The target was a DUF1902 domain-containing protein, a member of a family of unknown function. Its binding site consisted of a helix, a neighbouring strand with backbone groups free to pair, and the loop joining them.

Target sequence: MYKVYFEVRDHDGKAYAIIAAFVGDDRVDTITRLAHGYEVPLPIQCIPDIVRMLAEHNIAVYQVIRYAKLNQSWPSPDSH

The starting design was a 65-residue minibinder: SDEEDIRIFLEAARTYIDIIRRKRAAGEKNLPKVALKLRVNPDGSITIELFADASDPDYEEYIIQ

Folding the sequences together gives this model.
Amino acid sequence: MYKVYFEVRDHDGKAYAIIAAFVGDDRVDTITRLAHGYEVPLPIQCIPDIVRMLAEHNIAVYQVIRYAKLNQSWPSPDSH
Amino acid sequence: SDEEDIRIFLEAARTYIDIIRRKRAAGEKNLPKVALKLRVNPDGSITIELFADASDPDYEEYIIQ
């Protein structure tokens, strides 16, 4: 599971509702609203279905970003 | 793997573009303009950018083969 960012134009809340329906009621609190979109932890396999629903609802999607896993990349000075 | 995740992102981009194109061909108005730019960044993140067409020097349309 990765943190994923959807950069969208969402002035009426439709994109939020689509993402919320996909993650389910028990995970909607993991959605972070940002100035131009939403971040949420997701299995990467979910992204095509979410994007399909956004397109069907005529929502402009500017970016989709899968972030890197933070706990893997390099030794921390604090961990030595 | 990153290769599998890139394929999944490309599937998502193709799906978005295909839906918008079908709606445009069916006569729908006020559809978003679409272009695709994929990056695999040095920090391991993967980005797909969609933006307005012809006036943008970074515009390109991705075709899945």
């Amino acid at each position: 599971m990765y943190k994923v960012y959807f950069e969208v134009r969402d002035h009426d809340g439709k994109a939020y509702a689509i993402i919320a329906a996909f993650v389910g009621d028990d995970r909607v609190d993991t959605i972070t609203r940002l100035a131009h979109g939403y971040e949420v932890p997701l299995p990467i396999q979910c992204i095509p279905d979410i994007v399909r629903m956004l397109a069907e609802h005529n929502i402009a999607v500017y970016q989709v970003i899968r972030y890197a896993k933070l706990n893997q990349s390099w030794p921390s000075p604090d961990s030595h | 793997s990153d290769e599998e995740d890139i394929r999944i992102f490309l599937e998502a981009a193709r799906t978005y573009i295909d839906i918008i194109r079908r709606k445009r061909a069916a006569g729908e108005k006020n559809l978003p303009k679409v272009a695709l730019k994929l990056r695999v960044n040095p920090d391991g993140s993967i980005t797909i950018e969609l933006f307005a067409d012809a006036s943008d020097p970074d515009y390109e349309e991705y075709i899945i083969q």

All structures, contacts and outcomes described here were computed, and none was measured experimentally.

In the starting model, the binder's first helix lay against the target helix. Binder Phe9, Ala12 and Tyr16 covered a hydrophobic patch that included target Ile47, Val51, Val61 and Val64, while binder Asp2 and Asp5 formed salt bridges with target Arg66. The binder's second strand and the loop after it paired with the target backbone at Tyr62, Val64 and Arg66. Each candidate was made from, and compared with, the working design, meaning the best one so far. Mutations always refer to the binder.

## Candidate 1: Ile46Ser/Leu50Ile

Ile46Ser/Leu50Ile left predicted binding about the same and was not kept. In the second strand, Ser46 preserved the backbone hydrogen bonding to target Arg66 but lost isoleucine's packing against it. In the following loop, Leu50 had touched target Val61 and paired with the backbone of target Tyr62, whereas Ile50 made no lasting contact. Binder Phe9 also lost target Ile65. The contacts did not explain why these losses cost so little.

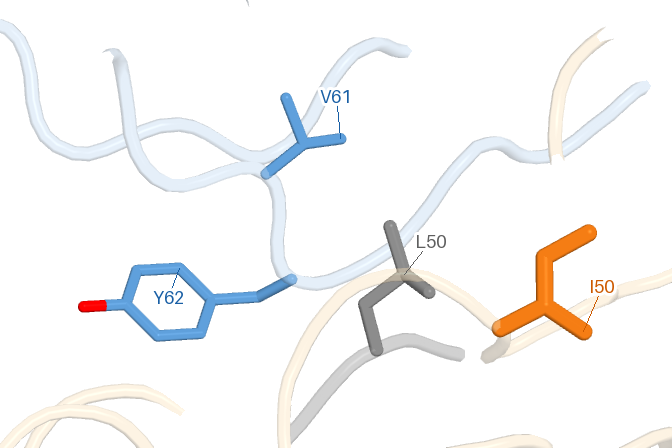
Leu50Ile near target Val61 and Tyr62, with the old side chain in gray, the new one in orange and target residues in blue. Here and below, any dashes link polar atoms that lie close in one sampled model; only those that persist from model to model count as bonds in the text.

## Candidate 2: Phe9Glu/Glu28Asn

Phe9Glu/Glu28Asn underperformed in silico and was dropped. From the first helix, Phe9 had reached target Ile44, Ile47, Val64, Ile65 and Arg66. Glutamate retained only Ile44 and Arg66, forming a salt bridge with the arginine while binder Asp2 and Asp5 lost theirs. Loop position 28 grazed target Asn58 before and after. Putting a charge in place of an aromatic ring on a hydrophobic patch was the likelier cause, although neither mutation was tested alone.

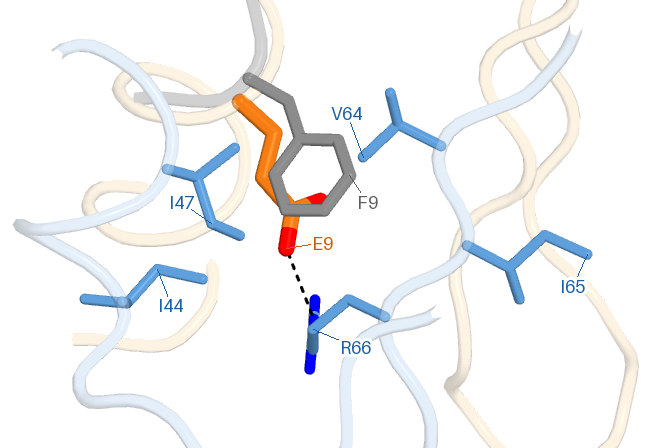
Phe9Glu with target Ile44, Ile47, Val64, Ile65 and Arg66.

## Candidate 3: Phe51Asn

The predicted effect of Phe51Asn was neutral, so the working design stood. This position lay in the loop after the second strand, where neither the aromatic ring nor the polar amide held a consistent contact with the target.

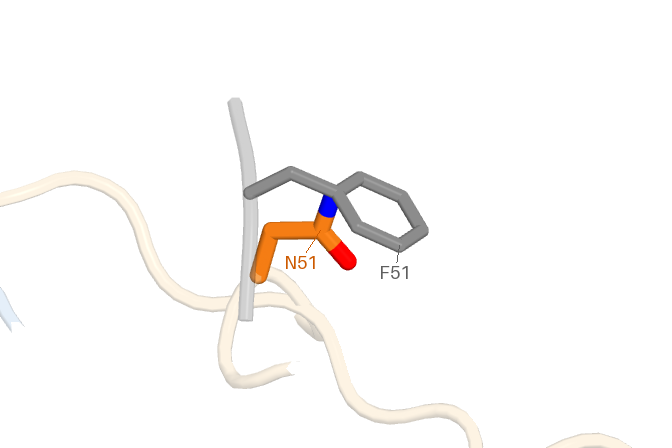
Phe51Asn, with no target residue near enough to be drawn.

## Candidate 4: Glu49Leu

Glu49Leu performed on a par with the working design in silico and was set aside. Both side chains rested against target Gln63 from the second strand, suggesting that this contact did not depend on a negative charge.

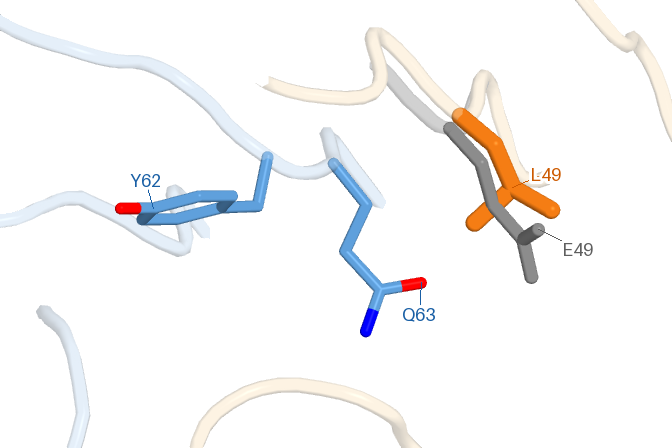
Glu49Leu beside target Tyr62 and Gln63.

## Candidate 5: Ile19Glu/Leu31Glu

With Ile19Glu/Leu31Glu, the design was expected to be a weaker binder and was not retained. Ile19, in the first helix, had packed against target Arg52, Ala55 and Glu56. Glutamate lost Arg52 and brought its negative charge close to that of Glu56. In the binder loop, Glu31 gave up leucine's marginal contact with target Asn58, and elsewhere binder Ala12 lost target Val51. Charge repulsion and poorer packing plausibly contributed, but the share of each mutation was unresolved.

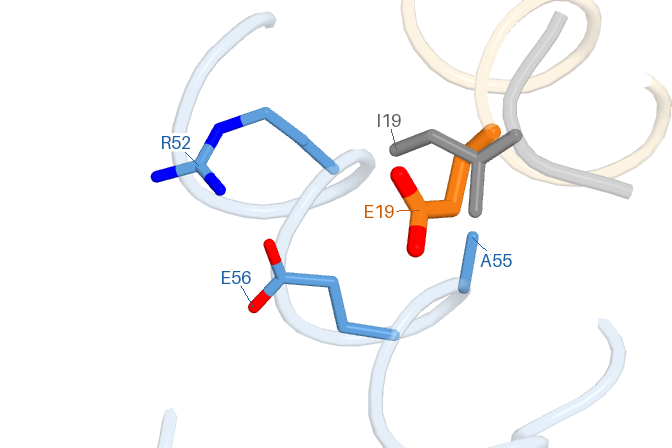
Ile19Glu with target Arg52, Ala55 and Glu56.

## Candidate 6: Arg39Lys/Glu49Met

Arg39Lys/Glu49Met was expected neither to help nor to hurt, and the starting sequence remained the working design. Arg39, in the first strand, had only brushed target Gln63, and lysine made no persistent contact. Met49 lay against Gln63 as glutamate and leucine had, again pointing to a tolerant position.

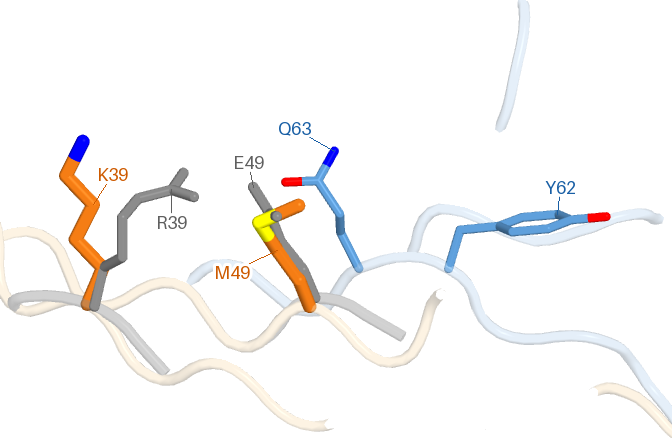
Glu49Met and Arg39Lys near target Tyr62 and Gln63.

## Candidate 7: Phe51Ser

Phe51Ser outperformed the working design in silico and was carried forward. Where phenylalanine had made no stable contact, Ser51 paired its backbone with that of target Val61, made a further hydrogen bond to the Val61 backbone and packed against target Tyr62. Binder Ile48 gained packing on target Val64, although binder Phe9 lost target Ile44 and Ile65.

A small side chain probably let the loop approach closely enough to extend the pairing along the target strand. Removing the ring or adding polarity was evidently insufficient, since asparagine had done both without benefit.

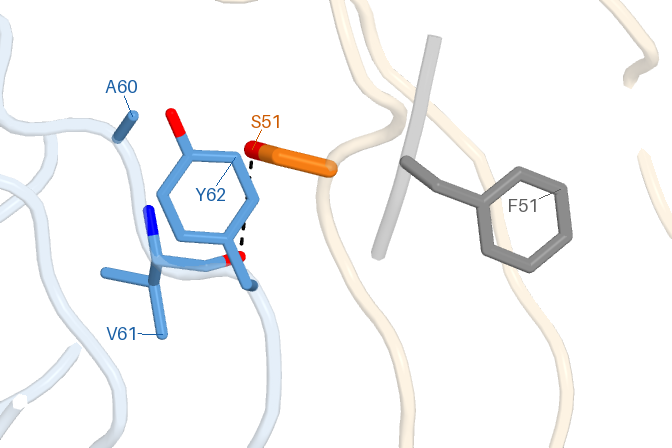
Phe51Ser with target Ala60, Val61 and Tyr62.

## Candidate 8: Ser51Ala

Ser51Ala made no appreciable difference to predicted binding, and serine stayed. Alanine kept the backbone pairing with target Val61 and the packing on Tyr62, and it also touched target Ala60, but it lacked serine's additional hydrogen bond. Because alanine is serine without the hydroxyl, the comparison suggested that small size and backbone pairing mattered more than that group.

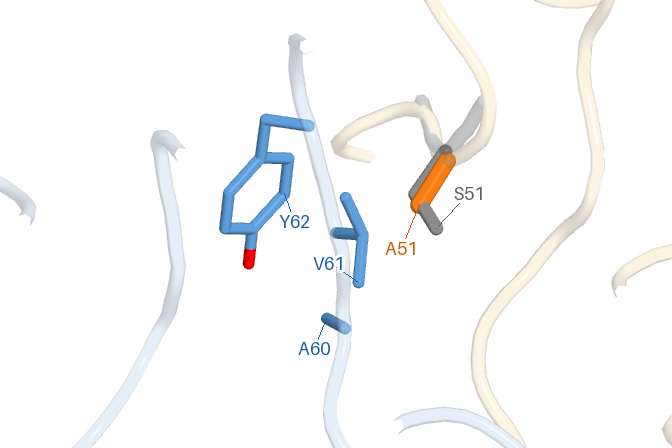
Ser51Ala beside target Ala60, Val61 and Tyr62.

## Candidate 9: Glu11His

Glu11His came out about level with the working design in silico and was not adopted. Histidine leaned on target Pro48 from the first helix just as glutamate had, so the acidic group appeared dispensable there.

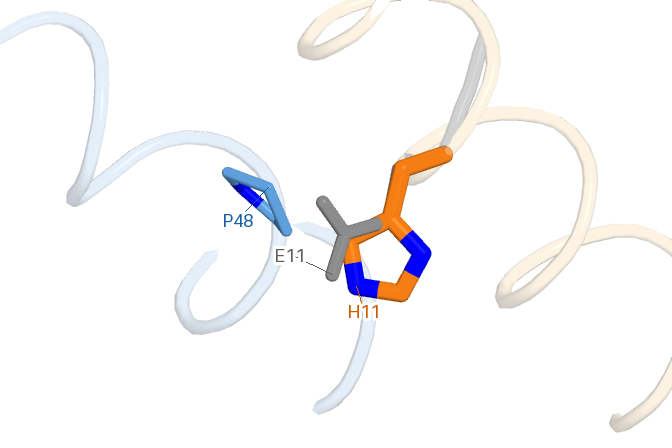
Glu11His next to target Pro48.

## Candidate 10: Ala12Met/Gly44Tyr

For Ala12Met/Gly44Tyr, the predicted effect was neutral, and neither mutation was kept. In the first helix, Met12 maintained alanine's contacts with target Ile47, Pro48 and Val51 and reached onward to Val64. In the second strand, Tyr44 preserved glycine's backbone hydrogen bond to target Arg66. Binder Arg22 gained a salt bridge with target Glu56, while binder Tyr16 lost a hydrogen bond to the backbone of target Ile59. There seemed to be room for larger residues, but no net reward for them.

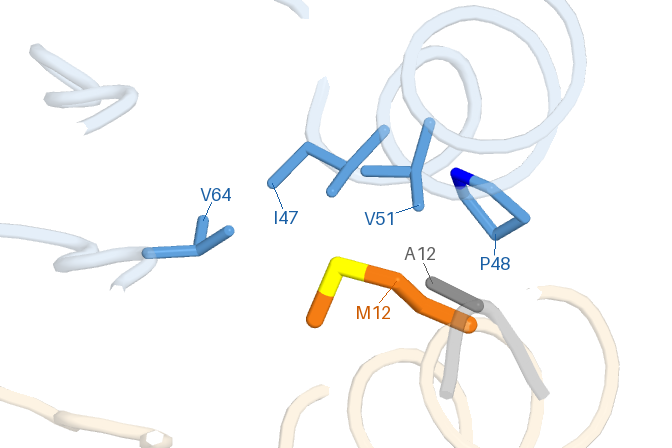
Ala12Met with target Ile47, Pro48, Val51 and Val64.

## Candidate 11: Pro32Leu

The Pro32Leu candidate was expected to bind about as well as the working design, which kept its proline. Either residue at this loop position packed against target Ala60. Hydrogen bonds from binder Tyr16 to the target Ile59 backbone and from binder Glu28 to target Asn58 disappeared, apparently at little cost.

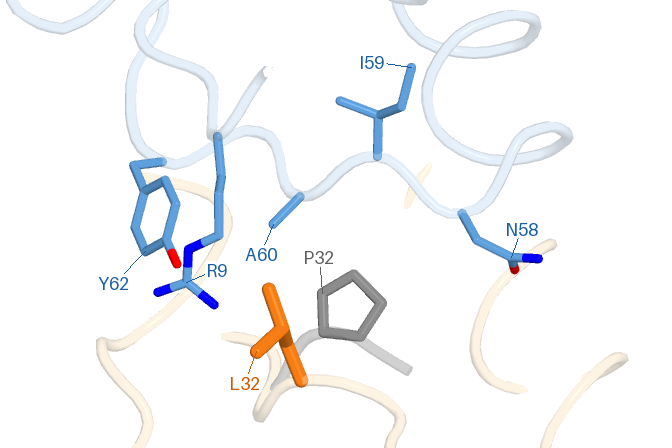
Pro32Leu among target Arg9, Asn58, Ile59, Ala60 and Tyr62.

## Candidate 12: Glu11Phe

Glu11Phe left the prediction essentially unchanged and was set aside. The ring took over the contact with target Pro48, while binder Ile8 slipped away from target Gln45. With glutamate, histidine and phenylalanine all faring alike, this helix position seemed largely indifferent to side-chain chemistry.

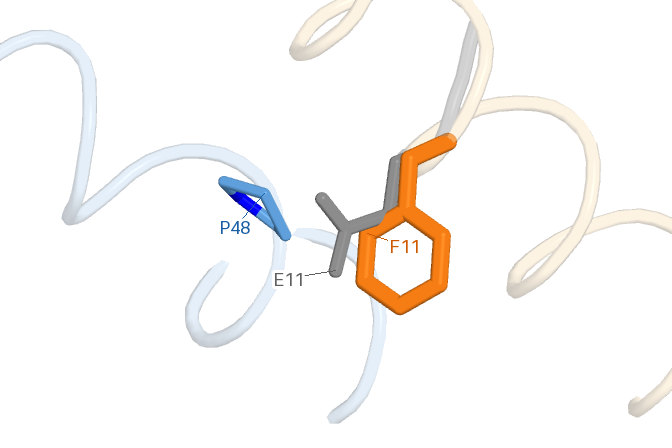
Glu11Phe next to target Pro48.

## Candidate 13: Arg39Tyr

Arg39Tyr had no clear predicted effect and was not retained. Arginine's glancing contact with target Gln63 vanished, and tyrosine established nothing in its place. As with lysine earlier, the result suggested that this first-strand position contributed little to the interface.

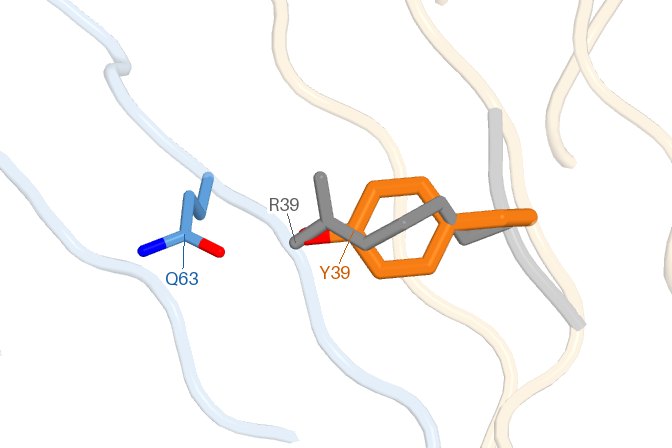
Arg39Tyr near target Gln63.

## Candidate 14: Ile48Phe

The predicted effect of Ile48Phe was negative, so isoleucine stayed. Phenylalanine preserved both the backbone pairing and the packing with target Val64, but binder Ile8 lost target Gln45 and binder Glu28 lost its hydrogen bond to target Asn58. Each of those losses had also occurred in a neutral candidate, so the contacts offered no clear explanation. A bulky, flat ring may have fitted this second-strand position less well than a compact, branched side chain.

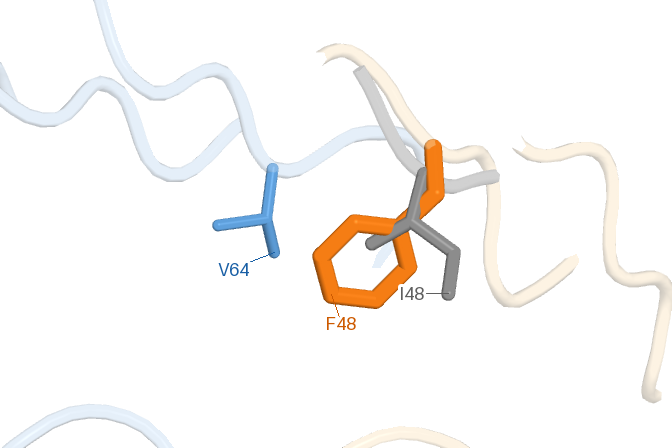
Ile48Phe against target Val64.

## Candidate 15: Ile8Met/Ala54Pro

Ile8Met/Ala54Pro was expected to give a stronger binder, and it became the working design, with Ser51 retained. In the first helix, Met8 kept isoleucine's contacts with target Ile44 and Gln45 but released Pro48. Loop position 54 had no sustained target contact as either residue. Binder Tyr16 and Glu28 lost their hydrogen bonds to target Ile59 and Asn58, respectively.

These contacts did not account for the gain. Flexible methionine might have settled more comfortably on the target helix, or proline might have stiffened the binder loop, but neither mutation could be credited separately.

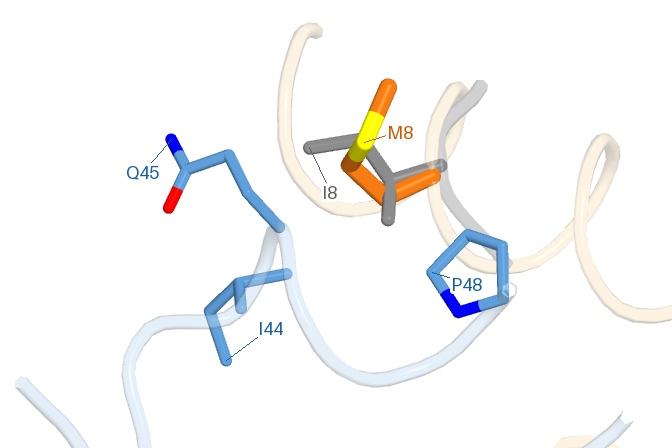
Ile8Met with target Ile44, Gln45 and Pro48.

## Candidate 16: Glu11Gln/Ser51Phe

Glu11Gln/Ser51Phe underperformed by a wide margin in silico and was discarded. Gln11 touched target Pro48 as glutamate had. Phe51 still packed against target Tyr62 but lost all of serine's hydrogen bonding to Val61. Binder Ile48 and Leu50 also came away from target Val64 and Val51, respectively, and added packing by binder Met8 and Phe9 did not compensate. Given the tolerance of position 11 and the earlier result for Phe51Ser alone, the returning ring was the probable cause.

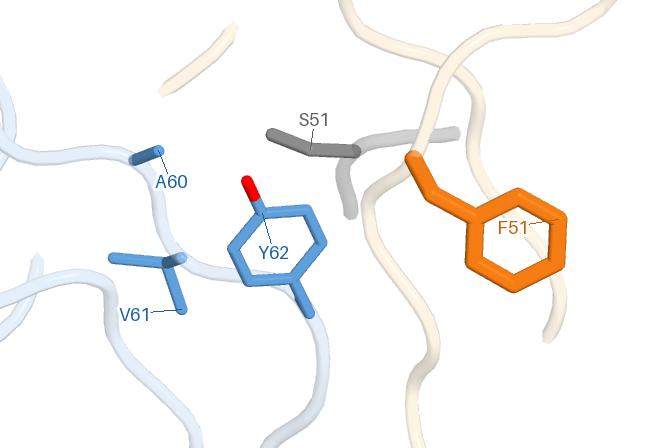
Ser51Phe with target Ala60, Val61 and Tyr62.

## Candidate 17: Pro32Tyr

Pro32Tyr was expected to hurt binding severely and was not kept. Tyrosine still touched target Ala60 from the binder loop, and binder Phe9 regained target Ile65. However, packing was lost between binder Ile48 and target Val64, and between binder Leu50 and target Val51. Leucine had been tolerated here in the previous working design, so the trouble probably lay in the bulk of tyrosine, which may have shifted the binder's seating along the target strand.

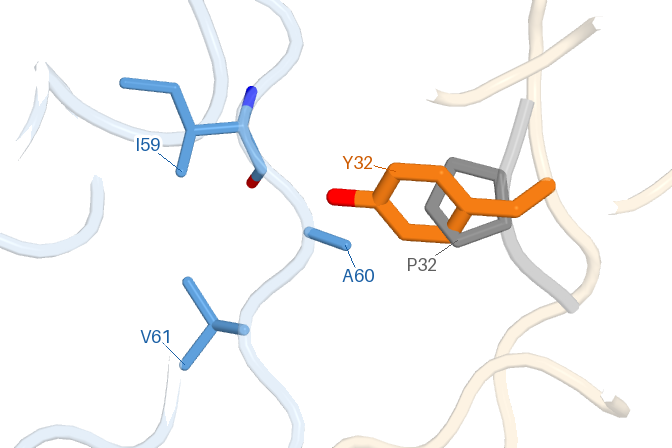
Pro32Tyr beside target Ile59, Ala60 and Val61.

## Candidate 18: Ile48Asn

Ile48Asn had a strongly negative predicted effect, leaving the working design in place. Asparagine maintained the strand's backbone pairing with target Val64 but no longer packed against it. Binder Leu50 lost target Val51, and binder Ser51 lost its additional hydrogen bond to the target Val61 backbone. A polar amide was presumably a poor partner for valine. Together with Ile48Phe, this suggested that the position needed both hydrophobic character and a suitable shape.

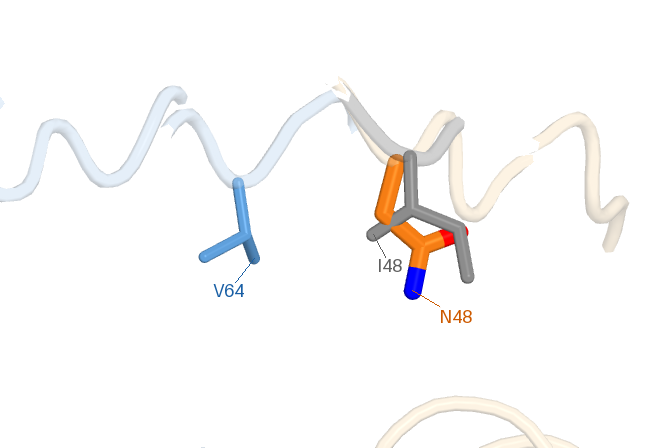
Ile48Asn against target Val64.

## The final design

The best design overall was candidate 15, which carried Ile8Met/Phe51Ser/Ala54Pro relative to the start. It outperformed the starting design in silico by a large margin, and its interface was predicted with confidence.

Final sequence: SDEEDIRMFLEAARTYIDIIRRKRAAGEKNLPKVALKLRVNPDGSITIELSADPSDPDYEEYIIQ

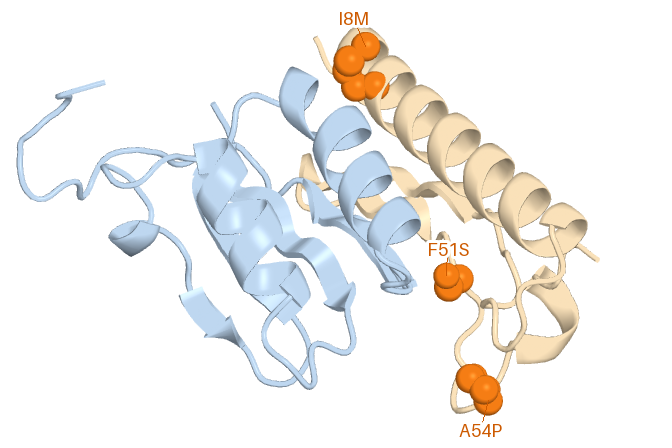
The whole final complex, with the target in pale blue, the binder in pale orange and the side chains that differ from the start as orange spheres.

## What this target wanted from a binder

The predictions favored a binder that paired with the target strand from Arg66 all the way to Val61. That pairing went with a small residue, serine or alanine, at binder position 51. At position 48, isoleucine suited target Val64 better than an aromatic or polar replacement. All the largest setbacks shared the loss of this packing and of binder Leu50's contact with target Val51.

On the binder helix, the favored design covered the hydrophobic patch with Phe9, Ala12 and Tyr16, and set Ile19 against target Arg52, Ala55 and Glu56. Complementary charges flanked these contacts, with binder Asp2 and Asp5 at target Arg66 and binder Arg22 at target Glu56. Binder Met8 and Pro54 were favored as a pair, while positions 11, 39 and 49 accepted varied side chains without predicted gain.

The predictions argued against phenylalanine at binder position 51, phenylalanine or asparagine at 48, and tyrosine at 32, where proline or leucine served. With less certainty, because the mutations came in pairs, they also argued against glutamate in place of the hydrophobic residues at positions 9 and 19.